Student: How can a small helical binder hold a surface where arginines and lysines surround exposed hydrophobic side chains? The target is the protein component of bacterial ribonuclease P.

Target sequence: MFPRRKRLKRSEFPAALKVGRRVSSQHFTVVLPKNTTGYAVIVSKKTARLSVTRHRIKRRVSEVLRTLALSGKVFPPSVILYPRASVMDMEYDSLRRELMKLLS

Starting minibinder: QSDRERRMAIMILYTMVEMGKEHGLSEAQLQAAFDALDDLQESGDYEAFYRALERINPEFGDDIRENFEDQ

Predicted complex (target, then binder):
């Protein structure tokens, strides 16, 4: 159960979302919430019908993010990534360059 | 730190519920899903939240559960 003083009310969510950034690119939609920390990669059934495909996309994106971090890339404190189905067909270097630009 | 992580979890769920419009949820279904998220914040009961989503739209609920639990 969340402590009462730390709960976000329904009426406060629109303001929190307004101050967060939403960025789009050819292969991603990105949400950058404020006052949070963490990373998520969301692949809906609308993006890819098969579970194995959704997990393949998640793993591929997550691996690129890991290599960017190891190379010294400084990420925003929080990121929610929505890859489009087209990421399945991207070459590794293209995916890396797009994510580098999106998270700058 | 734990507080920021909890806020992130709720923000992830909120963004997925908000995307329900693009997944064909009606206005009434979207309102019910946001109400379920409000209830989750109060109760901390994730299983009740997932059951509420299943009643609203089973495919959408499964989608949210899979993505959230894969984190």
């Amino acid at each position: 159960m969340f402590p009462r003083r730390k709960r976000l009310k329904r009426s406060e969510f629109p303001a929190a979302l307004k101050v967060g950034r939403r960025v789009s690119s050819q292969h991603f939609t990105v949400v950058l919430p404020k006052n949070t920390t963490g990373y998520a990669v969301i692949v809906s059934k609308k993006t890819a019908r098969l579970s194995v495909t959704r997990h393949r996309i998640k793993r591929r994106v997550s691996e690129v993010l890991r290599t960017l971090a190891l190379s010294g890339k400084v990420f925003p404190p929080s990121v929610i990534l929505y890859p489009r189905a087209s990421v399945m067909d991207m070459e590794y270097d293209s995916l890396r360059r797009e994510l580098m630009k999106l998270l700058s | 730190q734990s507080d920021r992580e909890r806020r992130m979890a709720i923000m992830i769920l909120y963004t997925m519920v908000e995307m329900g419009k693009e997944h064909g949820l009606s206005e009434a279904q979207l309102q019910a899903a946001f109400d379920a998220l409000d209830d989750l914040q109060e109760s901390g009961d994730y299983e009740a939240f997932y059951r509420a989503l299943e009643r609203i739209n089973p495919e959408f609920g499964d989608d949210i559960r899979e993505n959230f639990e894969d984190q």

Tutor: It has to cover nonpolar patches without stranding their charged neighbours away from water. Every structure and outcome here reflects how a prediction model sees the interface, and none is a laboratory measurement. Each candidate is compared with the reference, the best design so far.

Student: What does R4E/Y14H/Q31E do?

Tutor: It scores below the starting design. In helix 1, binder E4 only grazes target T37, whereas arginine lay against T36 and T37. Binder H14 keeps target F13 but loses L17, and position 31 hardly reaches target R10 either way. Reduced packing may be the cause, though the changes aren't separated.

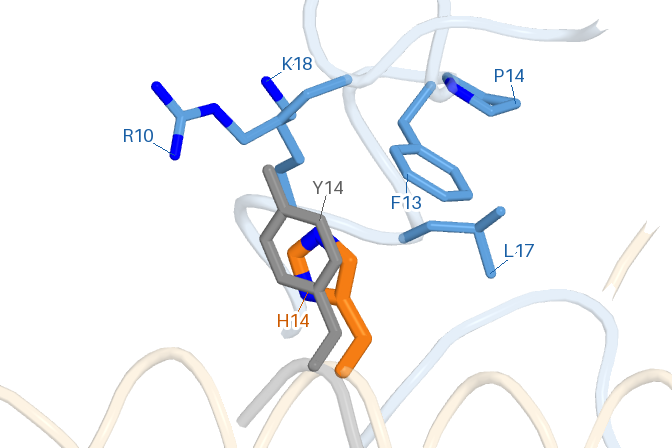
Y14H near target F13 and L17, with the old side chain gray, the new one orange and target residues blue. The close-ups each come from a single predicted structure, whose polar contacts are dashed; the text goes by what most predictions agree on, which may be fewer bonds.

Student: And Y14E alone?

Tutor: By the model, that is far less likely to bind. Glutamate also keeps target F13 and loses L17, while binder I10 and Q41 lose target F13. A charge is probably a poor substitute for a ring beside this hydrophobic patch.

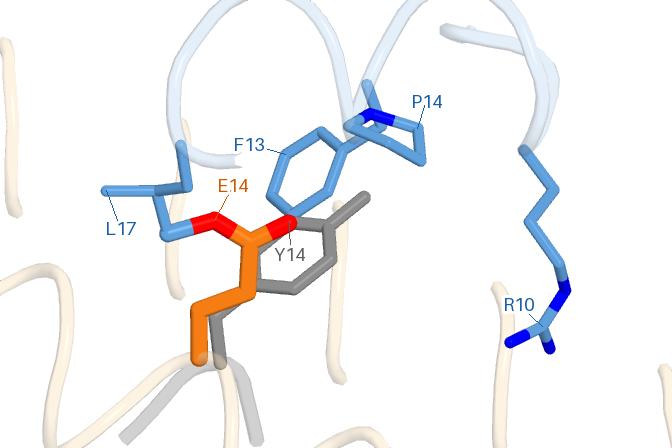
Y14E beside target F13 and L17.

Student: How about N67Y, in helix 4?

Tutor: It scores below the reference. Asparagine hydrogen-bonds to the target's V43 backbone and K58. Tyrosine retains only the contact with target I42, and the binder shifts, suggesting that a small polar side chain fits here better than a bulky ring.

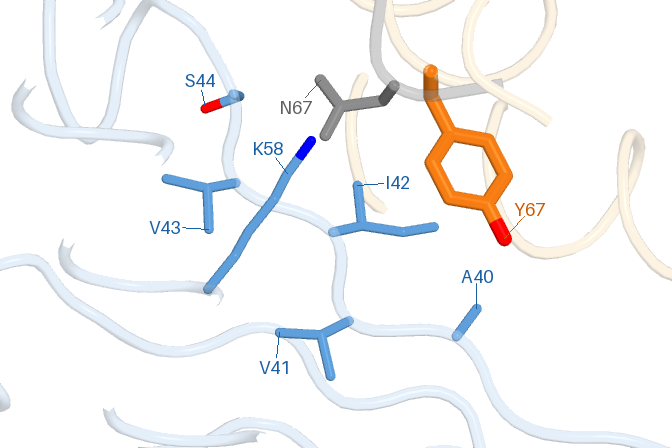
N67Y with target I42, V43 and K58.

Student: What happens with M11S/E66Y/N67Q?

Tutor: This candidate falls far below the reference. Originally, binder M11 rests against target F13, L17 and P33, binder E66 pairs with target R54, and binder N67 makes its hydrogen bonds. The model cannot place the altered binder reliably, so no new contacts reveal which change matters.

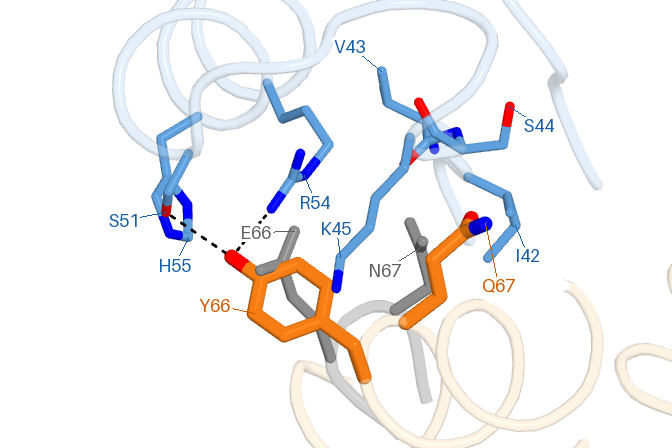
N67Q and E66Y near target I42, R54 and H55.

Student: And E18Q/H23Y/Q31E?

Tutor: The model finds it more likely to bind, and it becomes the reference. Binder Q18 gives up a salt bridge with target R22 and leans on Y82. Binder Y23 stays against target K46 but loses S44. In helix 2, binder E31 now forms a salt bridge with target R10. The whole binder shifts, and Q31E also appeared in a losing candidate, so no single change earns the credit.

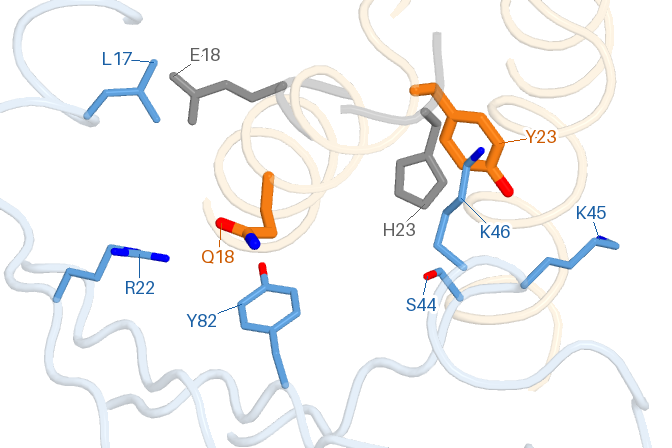
H23Y and E18Q with target R22, S44, K46 and Y82.

Student: What about D35N, in helix 2?

Tutor: It scores level with the reference and isn't kept. A salt bridge to target R10 becomes a hydrogen bond, which seems an adequate replacement.

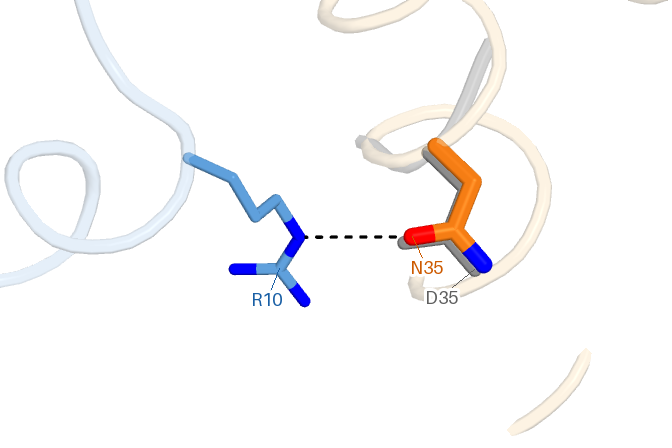
D35N beside target R10.

Student: And D35Q?

Tutor: That one scores below the reference. Glutamine has no lasting target contact, and the binder moves. Since neutral asparagine is tolerated, the trouble is probably that the longer side chain misses target R10, more than that it lacks a charge.

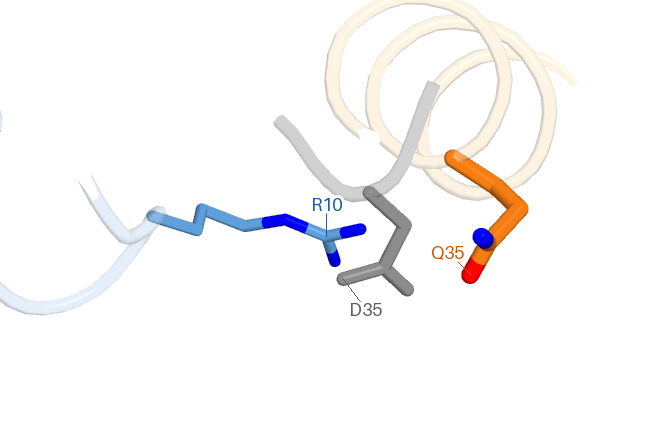
D35Q beside target R10.

Student: How does Y14F fare?

Tutor: It scores above the reference and is carried forward. Since the binder's earlier shift, its Y14 has sat among target L17, G20, V31, P33 and I80, hydrogen-bonding to the backbone of A16, L17 and G20. Phenylalanine loses those bonds and the A16 contact but stays in the pocket. I infer that this site prefers a fully nonpolar ring, which also fits the histidine and glutamate results, although those predate the shift.

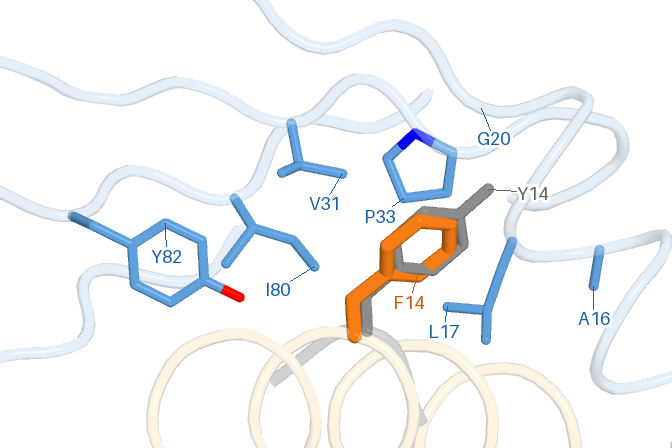
Y14F among target L17, G20, V31, P33 and I80.

Student: What comes of Q18P/Y23H/E31Q?

Tutor: Binding is less likely, by the model. Binder P18 still touches target Y82 but lacks the hydrogen bond to R22 that glutamine makes in the current reference. Binder H23 keeps target K46, and binder Q31 holds target R10 by a hydrogen bond instead of a salt bridge. Proline may also strain helix 1, though its effect isn't isolated.

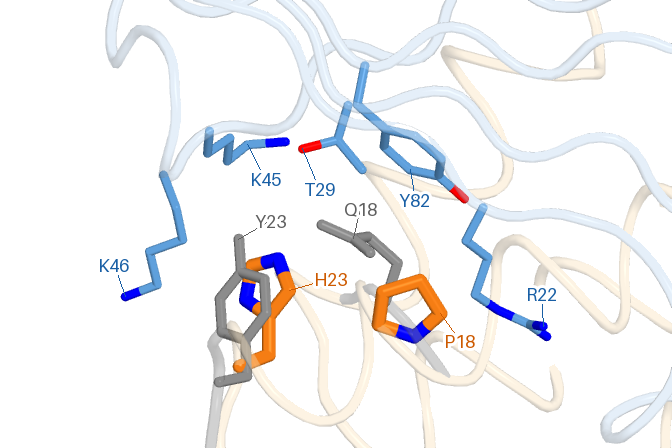
Q18P and Y23H near target R22, K46 and Y82.

Student: And D3Q, near the start of helix 1?

Tutor: The outcome is essentially unchanged, so the reference stays. Aspartate has no stable partner, while glutamine reaches target R5. That peripheral contact apparently adds little.

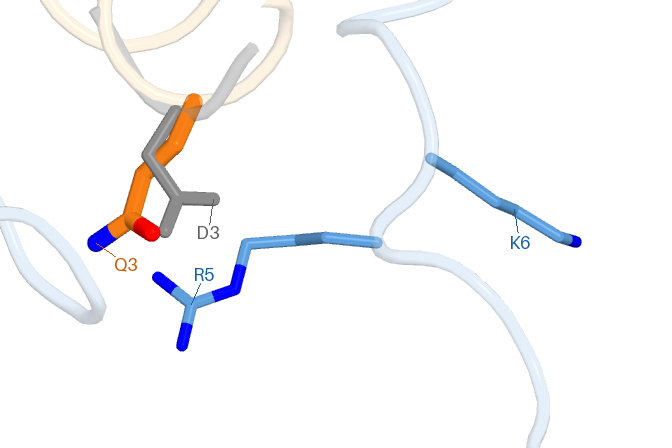
D3Q with target R5 and K6.

Student: What does L13F/D35S/D63N do?

Tutor: It scores far below the reference. The binder's new phenylalanine meets target F13 and L17, as leucine did. Binder S35 loses the salt bridge to target R10, while binder N63 keeps its contacts and adds a hydrogen bond to the target's V43 backbone. Removing two acids facing a basic surface may hurt, as may crowding by the ring, but the contacts don't fully explain so large a drop.

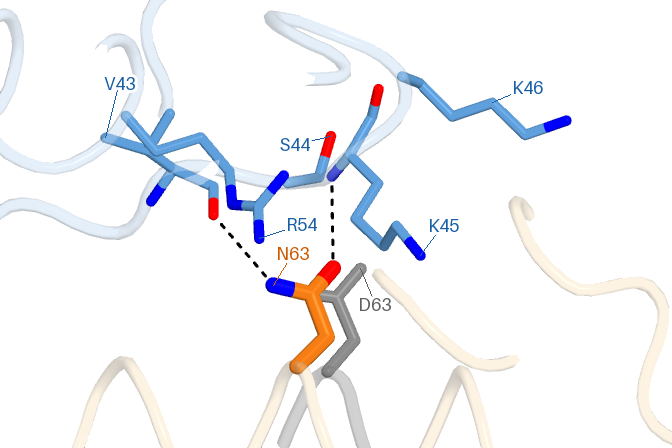
D63N beside target V43, S44 and K45.

Student: How about D62E, in helix 4?

Tutor: It roughly ties with the reference and isn't adopted. Either acid forms a salt bridge with target K45, whose flexibility probably accommodates the extra length.

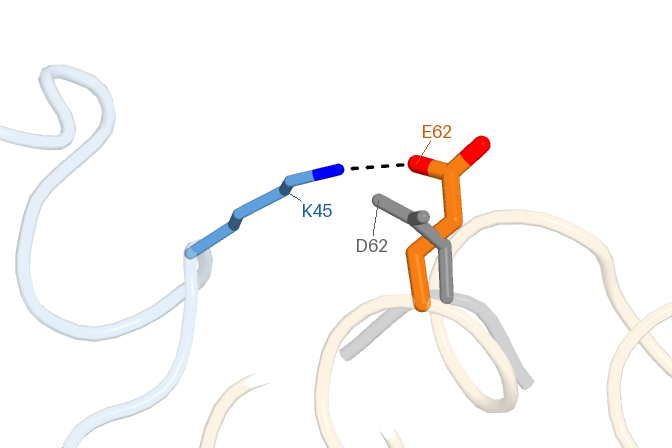
D62E beside target K45.

Student: And L13A?

Tutor: The model rates it far less likely to bind. Leucine spans target F13 and L17, whereas alanine reaches only F13, and binder T15 loses some contact with target Y82. This lone change suggests that the patch needs enough hydrophobic bulk to cover it.

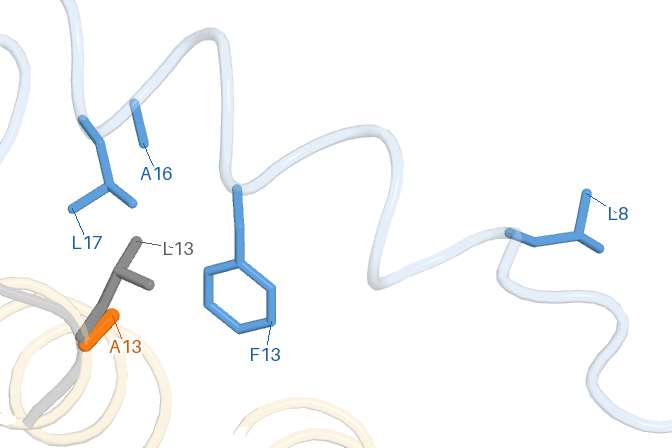
L13A with target F13 and L17.

Student: What happens with I10L/E31D/F34E?

Tutor: It lands far below the reference, with the binder repositioned. Binder L10 leaves target P33 and T36 and merely brushes L8 and F13. The shorter binder D31 loses the salt bridge to target R10. Binder E34 keeps target R10 but gives up F13 and L17. Uncovering that patch is a plausible cause, though any of the three changes could contribute.

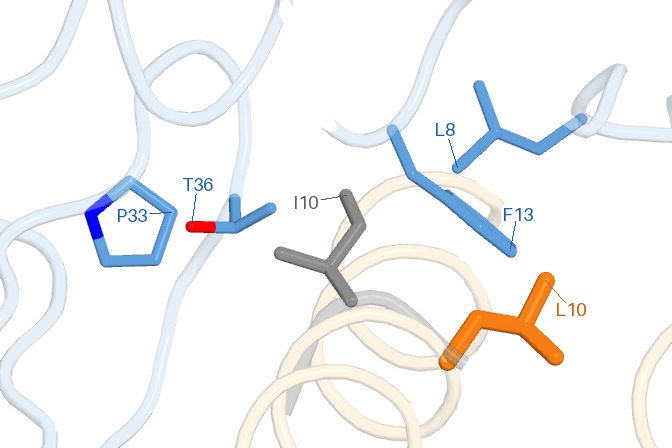
I10L near target L8, F13, P33 and T36.

Student: And E31Q/D38Y/E42K, all in helix 2?

Tutor: It is about as likely to bind, by the model, and the reference stands. Binder Q31 trades a salt bridge with target R10 for a hydrogen bond. Binder Y38 loses a bond to the target's R10 backbone but lies along K9 and R10. Binder K42 still touches target R7, without the salt bridge. These charges seem negotiable, unless the tyrosine's packing offsets their loss.

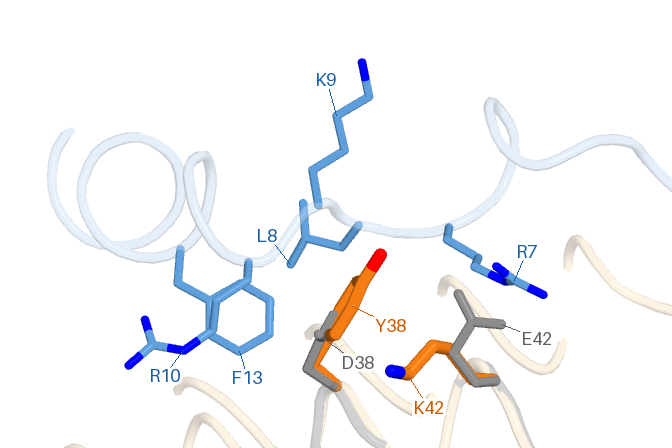
D38Y and E42K with target R7, K9 and R10.

Student: What about R6L/Q41I/E66L?

Tutor: That scores far below the reference, and the binder shifts. Binder L6 loses contacts that were already faint. Binder I41 loses target R7 and L8, including a hydrogen bond to the L8 backbone. Binder L66 exchanges salt bridges with target K45 and R54 for packing against V43, R54, H55 and K58. Nonpolar contact probably cannot replace those polar bonds, but the individual costs are unknown.

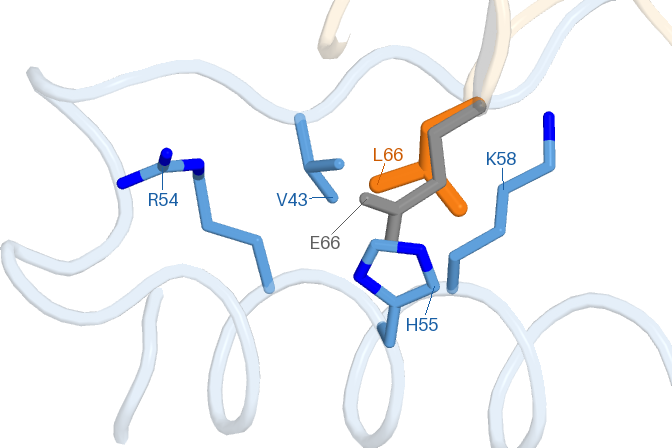
E66L near target V43, R54, H55 and K58, with the old binder laid onto the new pose.

Student: Which design is best overall?

Tutor: The one carrying Y14F/E18Q/H23Y/Q31E. It scores far above the start, and its interface is confidently predicted.

Final sequence: QSDRERRMAIMILFTMVQMGKEYGLSEAQLEAAFDALDDLQESGDYEAFYRALERINPEFGDDIRENFEDQ

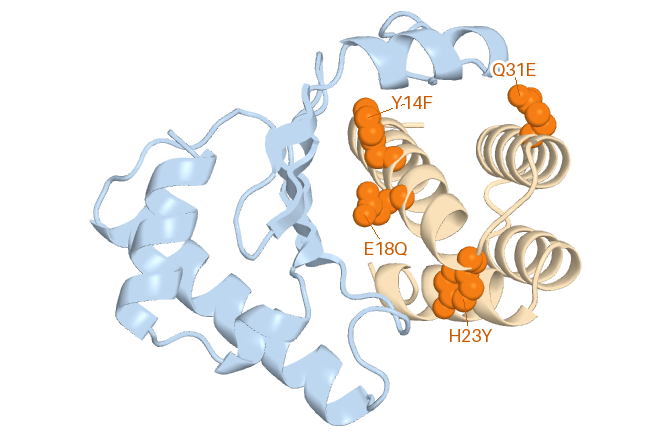
The final complex, with the target pale blue, the binder pale orange and side chains that differ from the start as orange spheres.

Student: So what does this target want from a binder?

Tutor: The predictions favor a hydrophobic centre with polar edges. The clearest evidence is for binder F14 in the pocket of target L17, V31, P33 and I80, and binder L13 across target F13 and L17. Binder I10, M11 and F34 extend that nonpolar face, though they are only changed in combination.

Around it, the predictions favor a small amide at binder 67 for target V43 and K58, and aspartate or asparagine at binder 35 for target R10. Either acid serves at binder 62. Combined changes give less certain support to binder Q18, Y23, Q41 and E66, and suggest some latitude at 31, 38 and 42.

They argue against a charge at binder 14, a tiny side chain at 13, a bulky ring at 67 and glutamine at 35. More tentatively, they disfavor proline within helix 1 and nonpolar replacements for side chains that bond to the target's backbone or basic rim.